# A minibinder against a bacterial MarR-type protein

The starting design is a 90-residue helical minibinder that lays its second and third helices against the target, a bacterial HTH MarR-type domain-containing protein. All structures and binding effects here are model predictions, not experimental findings.

Target sequence: MSQPQNKSAVEPAAKTRLRLWLKLLKLSRQIEGELRENFRVEFKTTLPRFDVMAALYRFPEGLRMNELSEALRVSNGNVTGIVDRLVNDSLVTRVAVPGDRRVLRVKLTASGKKEFLQQALQHEGWVDSLLGNVSGDDAELMMELVDKVFSNNSTEQSDT

Starting design: SESLEEIALEAAREIGGAIAKLLPGVDEEELKLFIEEVAELLYPFFKGDDDDDDFDEEDVKYDIQRKIKFFFPKVEFEEIDEVVDDIFSR

The predicted pose of the binder on its target:
């Protein structure tokens, strides 16, 4: 007579966390799919090219190729191909590091910065529209919950 | 016909199979979702609008590498390069 009867009404936390993870994957997939289509239709460009330009925009003095690939979390060989095409399109250039001309950095050209800023403005608007059912307060709460996951890696946070 | 969708799904399954060999015990439902996302990336590449195969291939490889690293962050870049480049070299 010790058969628990209503445990099906409350699922284990591990199963709930798995469902959360799968919902986050679906959300990311849907947002990225819409962004890829919008970049193709509106700018005749791709999300990978936008990602490279966004990274370079954050570092106006440029990045070495290994720094760029690390920032994007893709292999150096793969990002080099994207950069080469952006150079061919005059959106990106390679410049020598002061003091060591054998070391090259990659940076946006003036044209590349102008195009990136136009794309970034539209990208922000697309994300805002796609997340339009999430209030600003709820978005802040979601970010806090995500940060909570990462804080476990430093949970010895208290000096106590 | 449905052959382009089947080709994209087959290529995605080959990538997923390679990942499963690298990661014993990978969750099957997570792997299925990964395969579906990769197939969605590959389908427009195989359907092709026109003429710029080199640009499309590099962009698709970039997207697939990001998906691998996102779903399976313990896979090293060297292994990712091998898995992705093998599919596109056939």
């Amino acid at each position: 007579m010790s058969q628990p009867q209503n445990k099906s009404a409350v699922e284990p936390a591990a199963k709930t966390r798995l469902r959360l993870w799968l919902k986050l994957l679906k959300l990311s997939r849907q947002i990225e799919g819409e962004l890829r289509e919008n970049f193709r239709v509106e700018f005749k460009t791709t999300l990978p090219r936008f990602d490279v330009m966004a990274a370079l925009y954050r570092f106006p003095e440029g990045l070495r190729m290994n720094e760029l690939s690390e920032a994007l979390r893709v292999s150096n060989g793969n990002v080099t191909g994207i950069v080469d095409r952006l150079v061919n399109d005059s959106l990106v250039t390679r410049v020598a590091v002061p003091g060591d001309r054998r070391v090259l950095r990659v940076k946006l050209t003036a044209s590349g910065k102008k195009e990136f800023l136009q794309q970034a403005l539209q990208h922000e608007g697309w994300v805002d529209s796609l997340l339009g059912n999430v209030s600003g307060d709820d978005a802040e709460l979601m970010m806090e919950l995500v940060d909570k996951v990462f804080s476990n890696n430093s949970t010895e946070q208290s000096d106590t | 016909s449905e052959s382009l969708e089947e080709i994209a799904l087959e290529a995605a399954r080959e990538i997923g199979g390679a990942i499963a060999k690298l990661l014993p015990g990978v969750d099957e439902e997570e792997l299925k979702l990964f395969i579906e996302e990769v197939a969605e990336l590959l389908y427009p590449f195989f359907k092709g609008d026109d003429d710029d195969d080199d640009f499309d291939e590099e962009d698709v490889k970039y997207d697939i590498q990001r998906k691998i690293k996102f779903f399976f962050p313990k896979v090293e870049f060297e292994e990712i390069d091998e898995v992705v480049d093998d599919i596109f070299s056939r």

Binder helix 2 runs past target Arg29 and Arg36. Helix 3 spans the surface from target Trp21 and Leu25, across Pro48 and Val74, to Arg85, with smaller contributions from the preceding loop and helix 4. Each variant is built on, and compared with, the best design so far, called the incumbent. Substitutions always refer to the binder.

## 1. K61L + R66A

Binder Lys61 grazes target Asn78, while Arg66 forms a salt bridge with target Asp51 and rests on Val74. For K61L + R66A, the model expects binding to fall sharply, and the starting design stays. No reliable pose emerges. Alanine can neither pair with an acid nor cover much of a valine, which makes R66A the likelier cause.

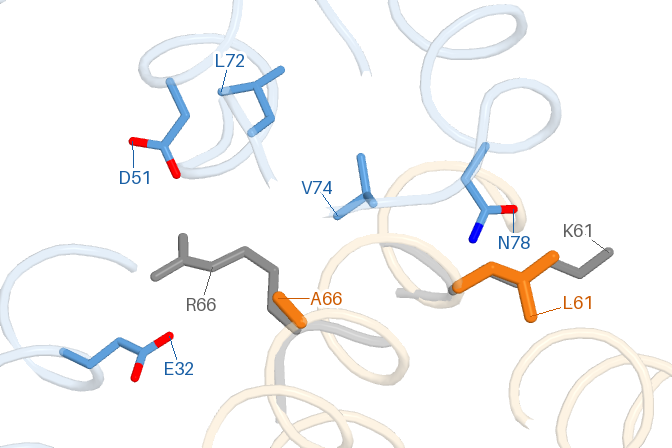
R66A and K61L near target Asp51, Val74 and Asn78, with old side chains in gray, new ones in orange and target residues in blue. Dashes in these pictures mark polar contacts in a single prediction; the discussion ignores those that don't recur across predictions.

## 2. K61N + Y62N

Binder Lys61 changes again, along with Tyr62, which sits against target Pro48, Val74 and Ile82 and hydrogen-bonds through its backbone to Asn78. The K61N + Y62N variant is one to drop, with far worse predicted binding. The model cannot place it with confidence. A small polar asparagine probably leaves the hydrophobic patch under the ring unfilled.

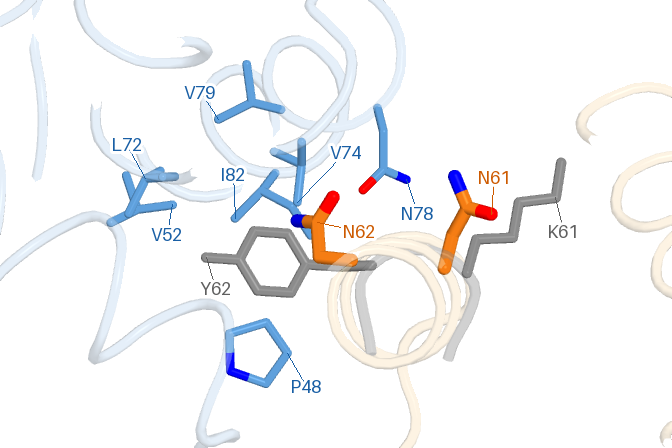
Y62N and K61N, overlaid on the incumbent's pose, near target Pro48, Val74, Asn78 and Ile82.

## 3. L33V + F55V + D63N + K69I

Binder Leu33 brushes target Leu22 and Leu25, Phe55 leans on target Arg85, and Lys69 skims target Arg73. Binder Asp63 pairs with target Arg36 and touches Pro48. This variant should, by prediction, bind much less tightly than the incumbent, and is discarded. Its pose is uncertain. Neutralizing the partner of Arg36 is a plausible cause, though the other substitutions may contribute.

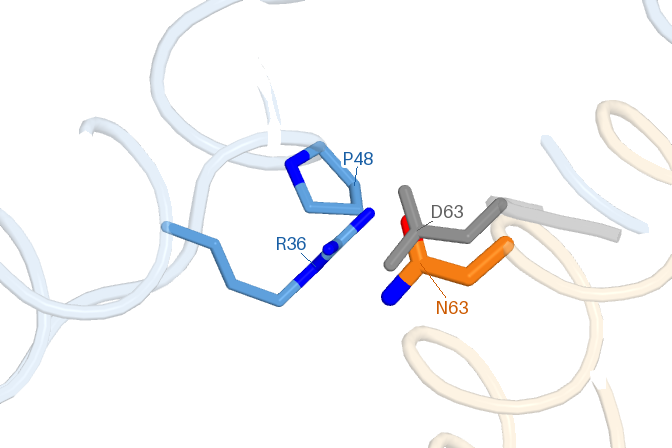
D63N beside target Arg36 and Pro48.

## 4. E30Q + E58S

Binder Glu30 lies at the edge of target Trp21, and Glu58 covers target Gly81 while pairing with Arg85. With E30Q + E58S, the binder is predicted to hold the target more firmly, and both are carried forward. Gln30 lightly touches target Trp21, Leu22 and Leu25, and Ser58 keeps Gly81 but loses the salt bridge. Shedding charge beside a hydrophobic patch may help, as may a smaller side chain over the glycine.

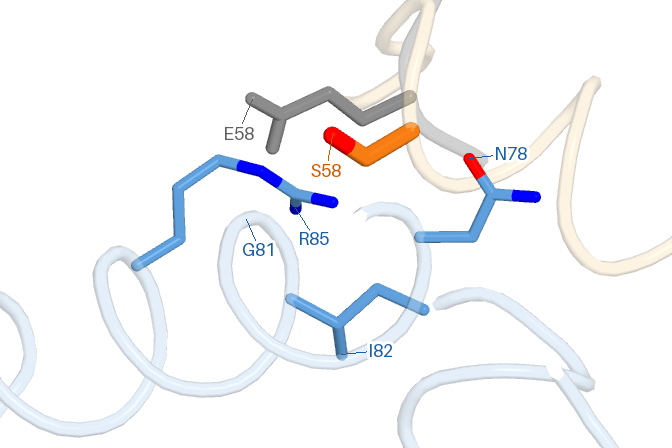
E58S beside target Gly81 and Arg85.

## 5. P44F + F45Y

Binder Pro44 and Phe45, in helix 2, have no lasting target contact. P44F + F45Y versus the incumbent: predicted stronger, so both are kept. Phe44 now lies against target Arg36, Glu37 and Arg40, while Tyr45 just reaches target Thr46 and Pro48. The ring probably gains by covering the long arginine side chains, and removing a proline may also steady the helix.

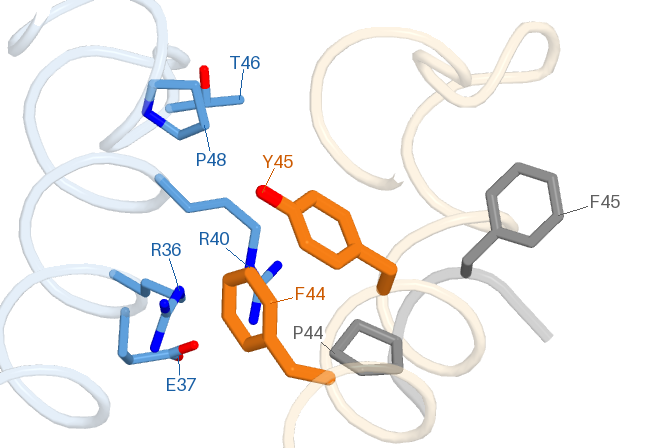
P44F and F45Y, with the old binder overlaid on the new pose, near target Arg36, Glu37, Arg40 and Thr46.

## 6. L33Q + Y45D + Y62E

Binder Leu33 rests on target Leu25, and Tyr45 grazes target Thr46 and Pro48. Binder Tyr62 contacts target Pro48, Leu72, Val74 and Ile82 and hydrogen-bonds to Asp51. For this set, the model expects binding to fall steeply, and nothing is kept. No dependable pose is found. All three trade hydrophobic surface for polar groups, and Glu62 would probably bury a negative charge near target Asp51.

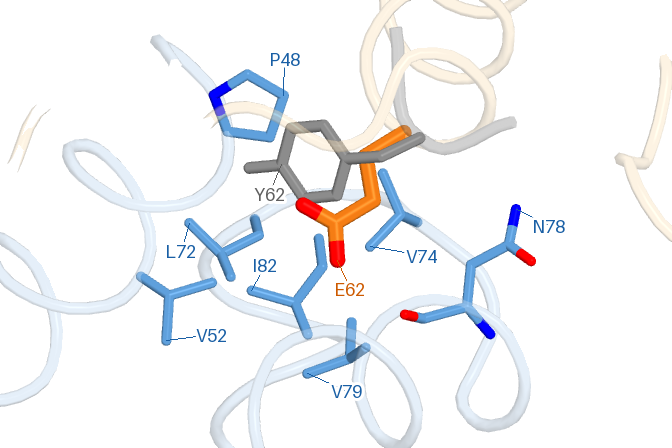
Y62E, overlaid on the incumbent's pose, among target Pro48, Leu72, Val74 and Ile82.

## 7. D56P + D63E

Binder Asp56, in the loop, pairs with target Arg85. Binder Asp63 pairs with target Arg36 and touches Pro48. The D56P + D63E variant is a keeper, predicted to bind better. Pro56 gives up its salt bridge and Glu63 retains the same partners, so these contacts do not explain the gain. Proline may stiffen the loop, or the longer acid may reach Arg36 more comfortably.

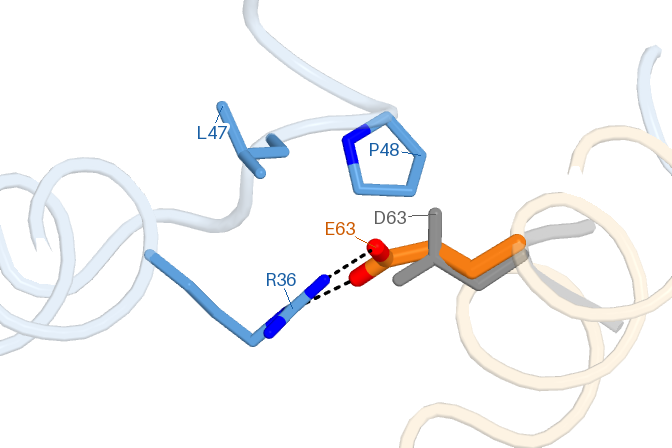
D63E beside target Arg36 and Pro48.

## 8. E63R + R66N

Binder Glu63 and Arg66 form salt bridges with target Arg36 and Asp51, respectively. The E63R + R66N variant should bind far less tightly than the incumbent in the model, and is rejected. It has no trustworthy pose. Arg63 would face a like charge, and Asn66 is short and neutral. Either could suffice, and both fit the losses in variants 1 and 3.

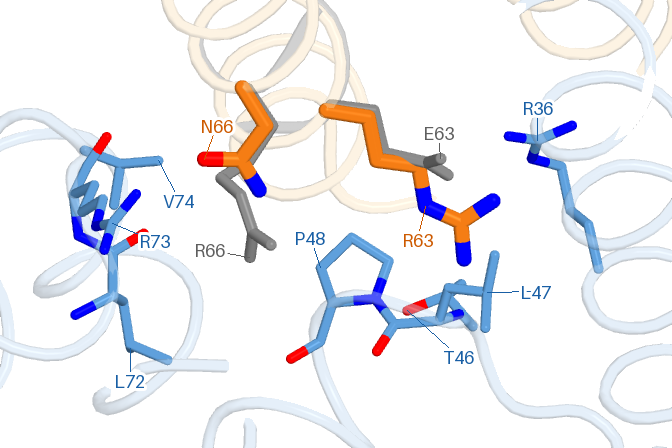
E63R and R66N, overlaid on the incumbent's pose, near target Arg36, Pro48 and Val74.

## 9. Q30I + E36Q + Y45Q + Q65H

Binder Gln30 skims target Trp21, Glu36 pairs with target Arg29, and Tyr45 brushes target Arg36, Thr46 and Pro48. Binder Gln65 touches target Val74 and hydrogen-bonds to Ser75 and Asn78. With these substitutions, the binder is predicted to hold the target much less firmly, so the incumbent stands.

Ile30 makes only light contact, Gln36 loses the salt bridge, and Gln45 leaves the interface. His65 rests on target Asn78 without the hydrogen bonds. The damage may be cumulative and cannot be assigned to one position.

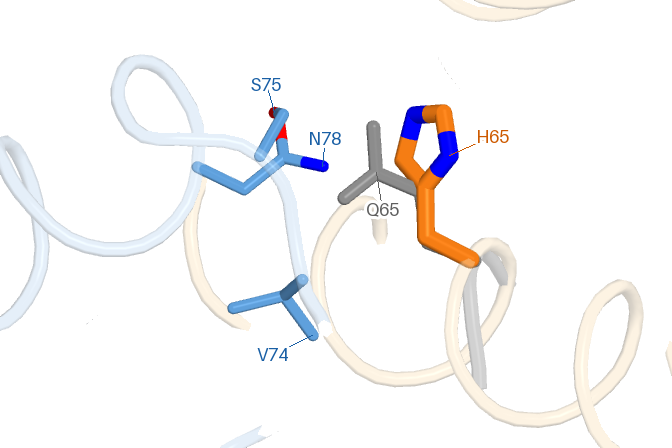
Q65H near target Val74, Ser75 and Asn78.

## 10. D54E + Q65F + F70L

Binder Asp54 grazes target Arg85, Gln65 hydrogen-bonds to target Ser75 and Asn78, and Phe70 covers target Trp21 and Leu25. This trio versus the incumbent: predicted about equivalent, and not adopted. Glu54 pairs with target Arg40, Phe65 lies on target Asn78, and Leu70 keeps only target Leu25. The hydrogen bonds at position 65 appear dispensable, though gains and losses could be cancelling.

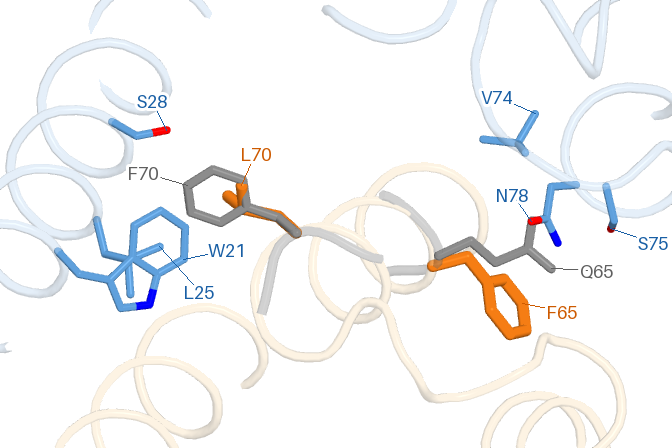
Q65F and F70L near target Trp21, Leu25, Ser75 and Asn78.

## 11. E40R + Y62I

Binder Glu40 pairs with target Arg29, and Tyr62 fills the patch around target Pro48, Val74 and Ile82 while bonding to Asp51. For E40R + Y62I, the model expects binding to drop heavily, and both are discarded. The pose is unresolved. Arg40 on the binder would likely repel target Arg29, and isoleucine, although hydrophobic, lacks tyrosine's reach and hydroxyl.

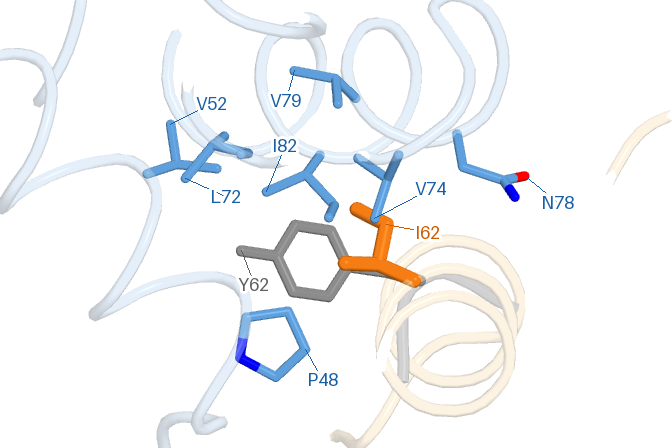
Y62I, overlaid on the incumbent's pose, among target Pro48, Leu72, Val74 and Ile82.

## 12. Q30L + E37T + G48W + Q65F

Binder Gln30 skims target Trp21, and Glu37 touches target Arg29 but sits close to the like-charged Glu32. Binder Gly48 has no stable contact, and Gln65 bonds to target Ser75 and Asn78. This variant is a keeper, with better predicted binding, and all four substitutions go forward.

Leu30 settles on target Leu22, while Thr37 keeps target Arg29 without the charge conflict. Trp48 spreads over target Arg40, Lys44 and Thr46, and Phe65 again lies on target Asn78. Added hydrophobic contact and reduced repulsion are both plausible reasons.

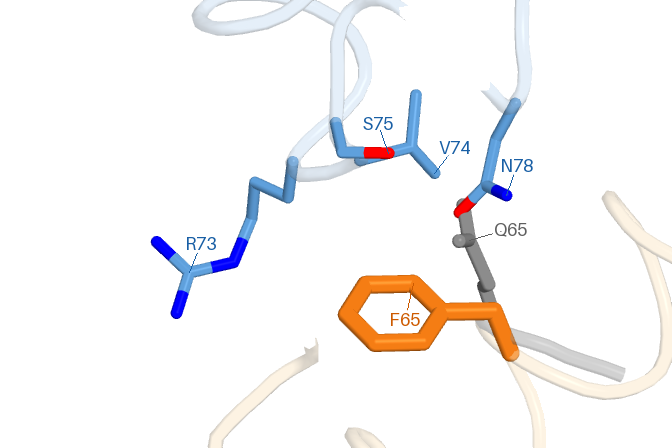
Q65F near target Val74, Ser75 and Asn78.

## 13. E40D + L41V

Binder Glu40 lies against target Arg29 in a salt bridge, and Leu41 rests on target Arg36. The E40D + L41V variant should bind about as well as the incumbent in the model, and is not adopted. Asp40 preserves the salt bridge, while Val41 only brushes Arg36. Charge seems to matter more than length at binder position 40.

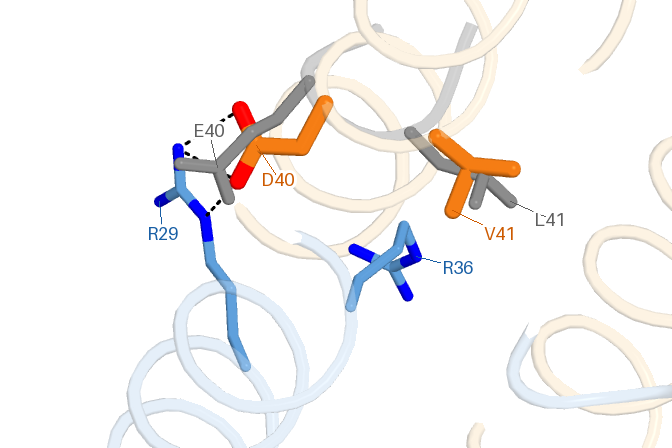
E40D and L41V beside target Arg29 and Arg36.

## 14. L30D + Y62L + F65N

Binder Leu30 rests on target Leu22, Tyr62 occupies its hydrophobic patch and bonds to target Asp51, and Phe65 lies on target Asn78. With these substitutions, the binder is predicted to hold the target less firmly, and the incumbent stays.

Asp30 loses contact, while Asn65 gains a hydrogen bond to target Asn78. Leu62 still touches target Pro48, Val74 and Ile82 but misses Leu72 and Asp51. Leucine may be a partial stand-in for tyrosine, since this loss is milder than with the other replacements there.

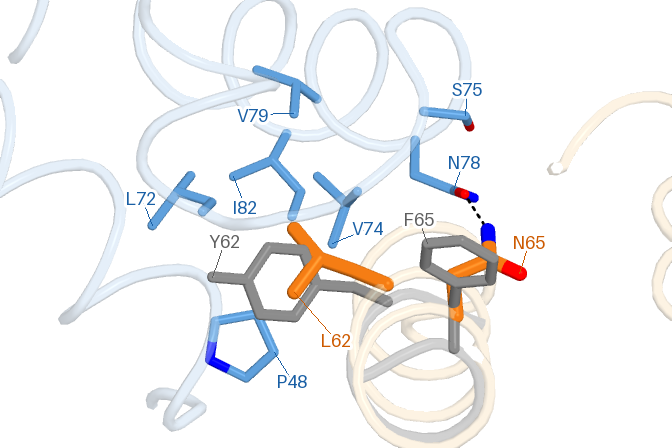
Y62L and F65N near target Pro48, Val74, Asn78 and Ile82.

## 15. L41V + D54E

Binder Leu41 rests on target Arg36, and Asp54 now has no persistent contact. L41V + D54E versus the incumbent: predicted equivalent, so neither is kept. Val41 again only grazes Arg36, and Glu54 finds no partner. Together with variant 13, this suggests that position 41 tolerates a smaller hydrophobic residue.

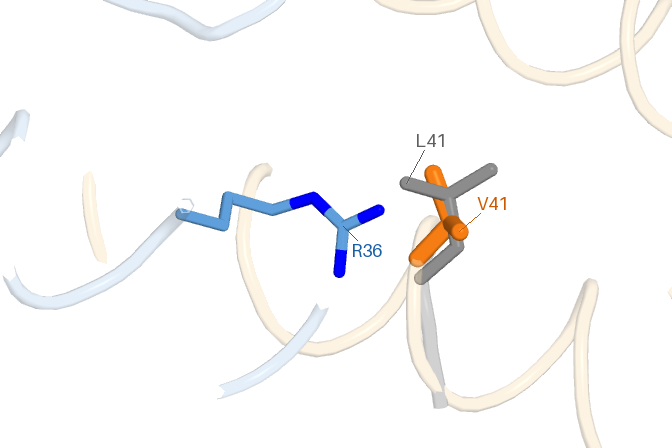
L41V beside target Arg36.

## 16. F34N + L41I + W48D + F77D

Binder Phe34 has no regular target contact, Leu41 touches target Arg36, Trp48 covers target Arg40, Lys44 and Thr46, and Phe77 rests on target Ser75. For this set, the model expects binding to hold roughly level, and the incumbent remains.

Asn34 and Asp77 make no lasting contact, and Ile41 skims Arg36. Asp48 forms a salt bridge with target Arg40, which may compensate for the lost tryptophan surface.

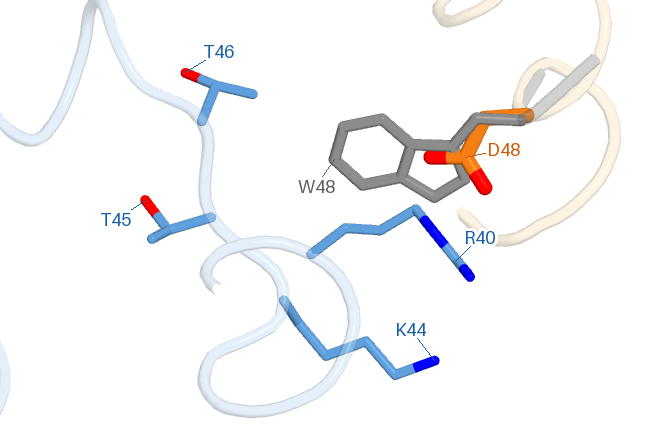
W48D near target Arg40, Lys44 and Thr46.

## 17. D50E + D52T + F70L

Binder Asp50 and Asp52, late in helix 2, have no sustained target contact, while Phe70 covers target Trp21 and Leu25. The D50E + D52T + F70L variant is a keeper, predicted to bind better.

Glu50 and Thr52 stay off the target, and Leu70 keeps only target Leu25. Elsewhere, binder Asp54 pairs with target Arg85, and binder Asp59 with target Arg49. F70L also appeared in the neutral variant 10, so the gain may be indirect, perhaps from rearrangement of the binder's acidic stretch.

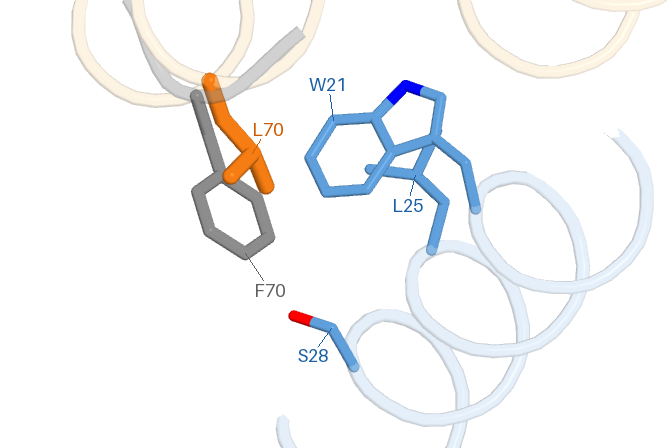
F70L near target Trp21, Leu25 and Ser28.

## The best design

Variant 17 is the best overall, with a confidently modelled interface and far stronger predicted binding than the start. It carries E30L, E37T, P44F, F45Y, G48W, D50E, D52T, D56P, E58S, D63E, Q65F and F70L.

Final design: SESLEEIALEAAREIGGAIAKLLPGVDEELLKLFIETVAELLYFYFKWDEDTDDFPESDVKYEIFRKIKLFFPKVEFEEIDEVVDDIFSR

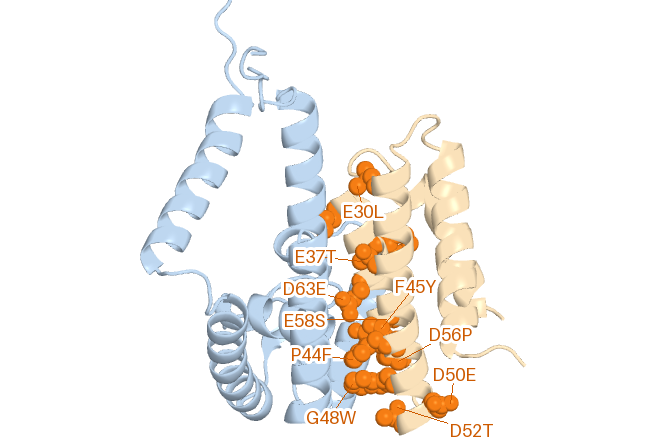
The whole final complex, with the target in pale blue, the binder in pale orange and side chains that differ from the start as orange spheres.

## What this target wants

Substitutions always came in groups, so these preferences are inferences. The predictions favor a helix 3 core of Tyr62, an acid at 63 and Arg66. The tyrosine covers target Pro48, Val74 and Ile82 and bonds to Asp51, the acid meets target Arg36, and the arginine lies along target Val74.

Around this core, they favor acids at binder positions 36 and 40, facing target Arg29, and hydrophobic side chains at 30, 33 and 70, over target Leu22 and Leu25. Aromatics at binder 44 and 45 suit the surface around target Arg36, Arg40 and Thr46. Position 48 appears to accept tryptophan or aspartate, 41 accepts leucine, valine or isoleucine, and 65 can do without its hydrogen bonds.

The predictions disfavor replacing binder Tyr62, shortening and neutralizing Arg66, removing or reversing the negative charges that face target Arg29 and Arg36, and placing an acid against target Leu22.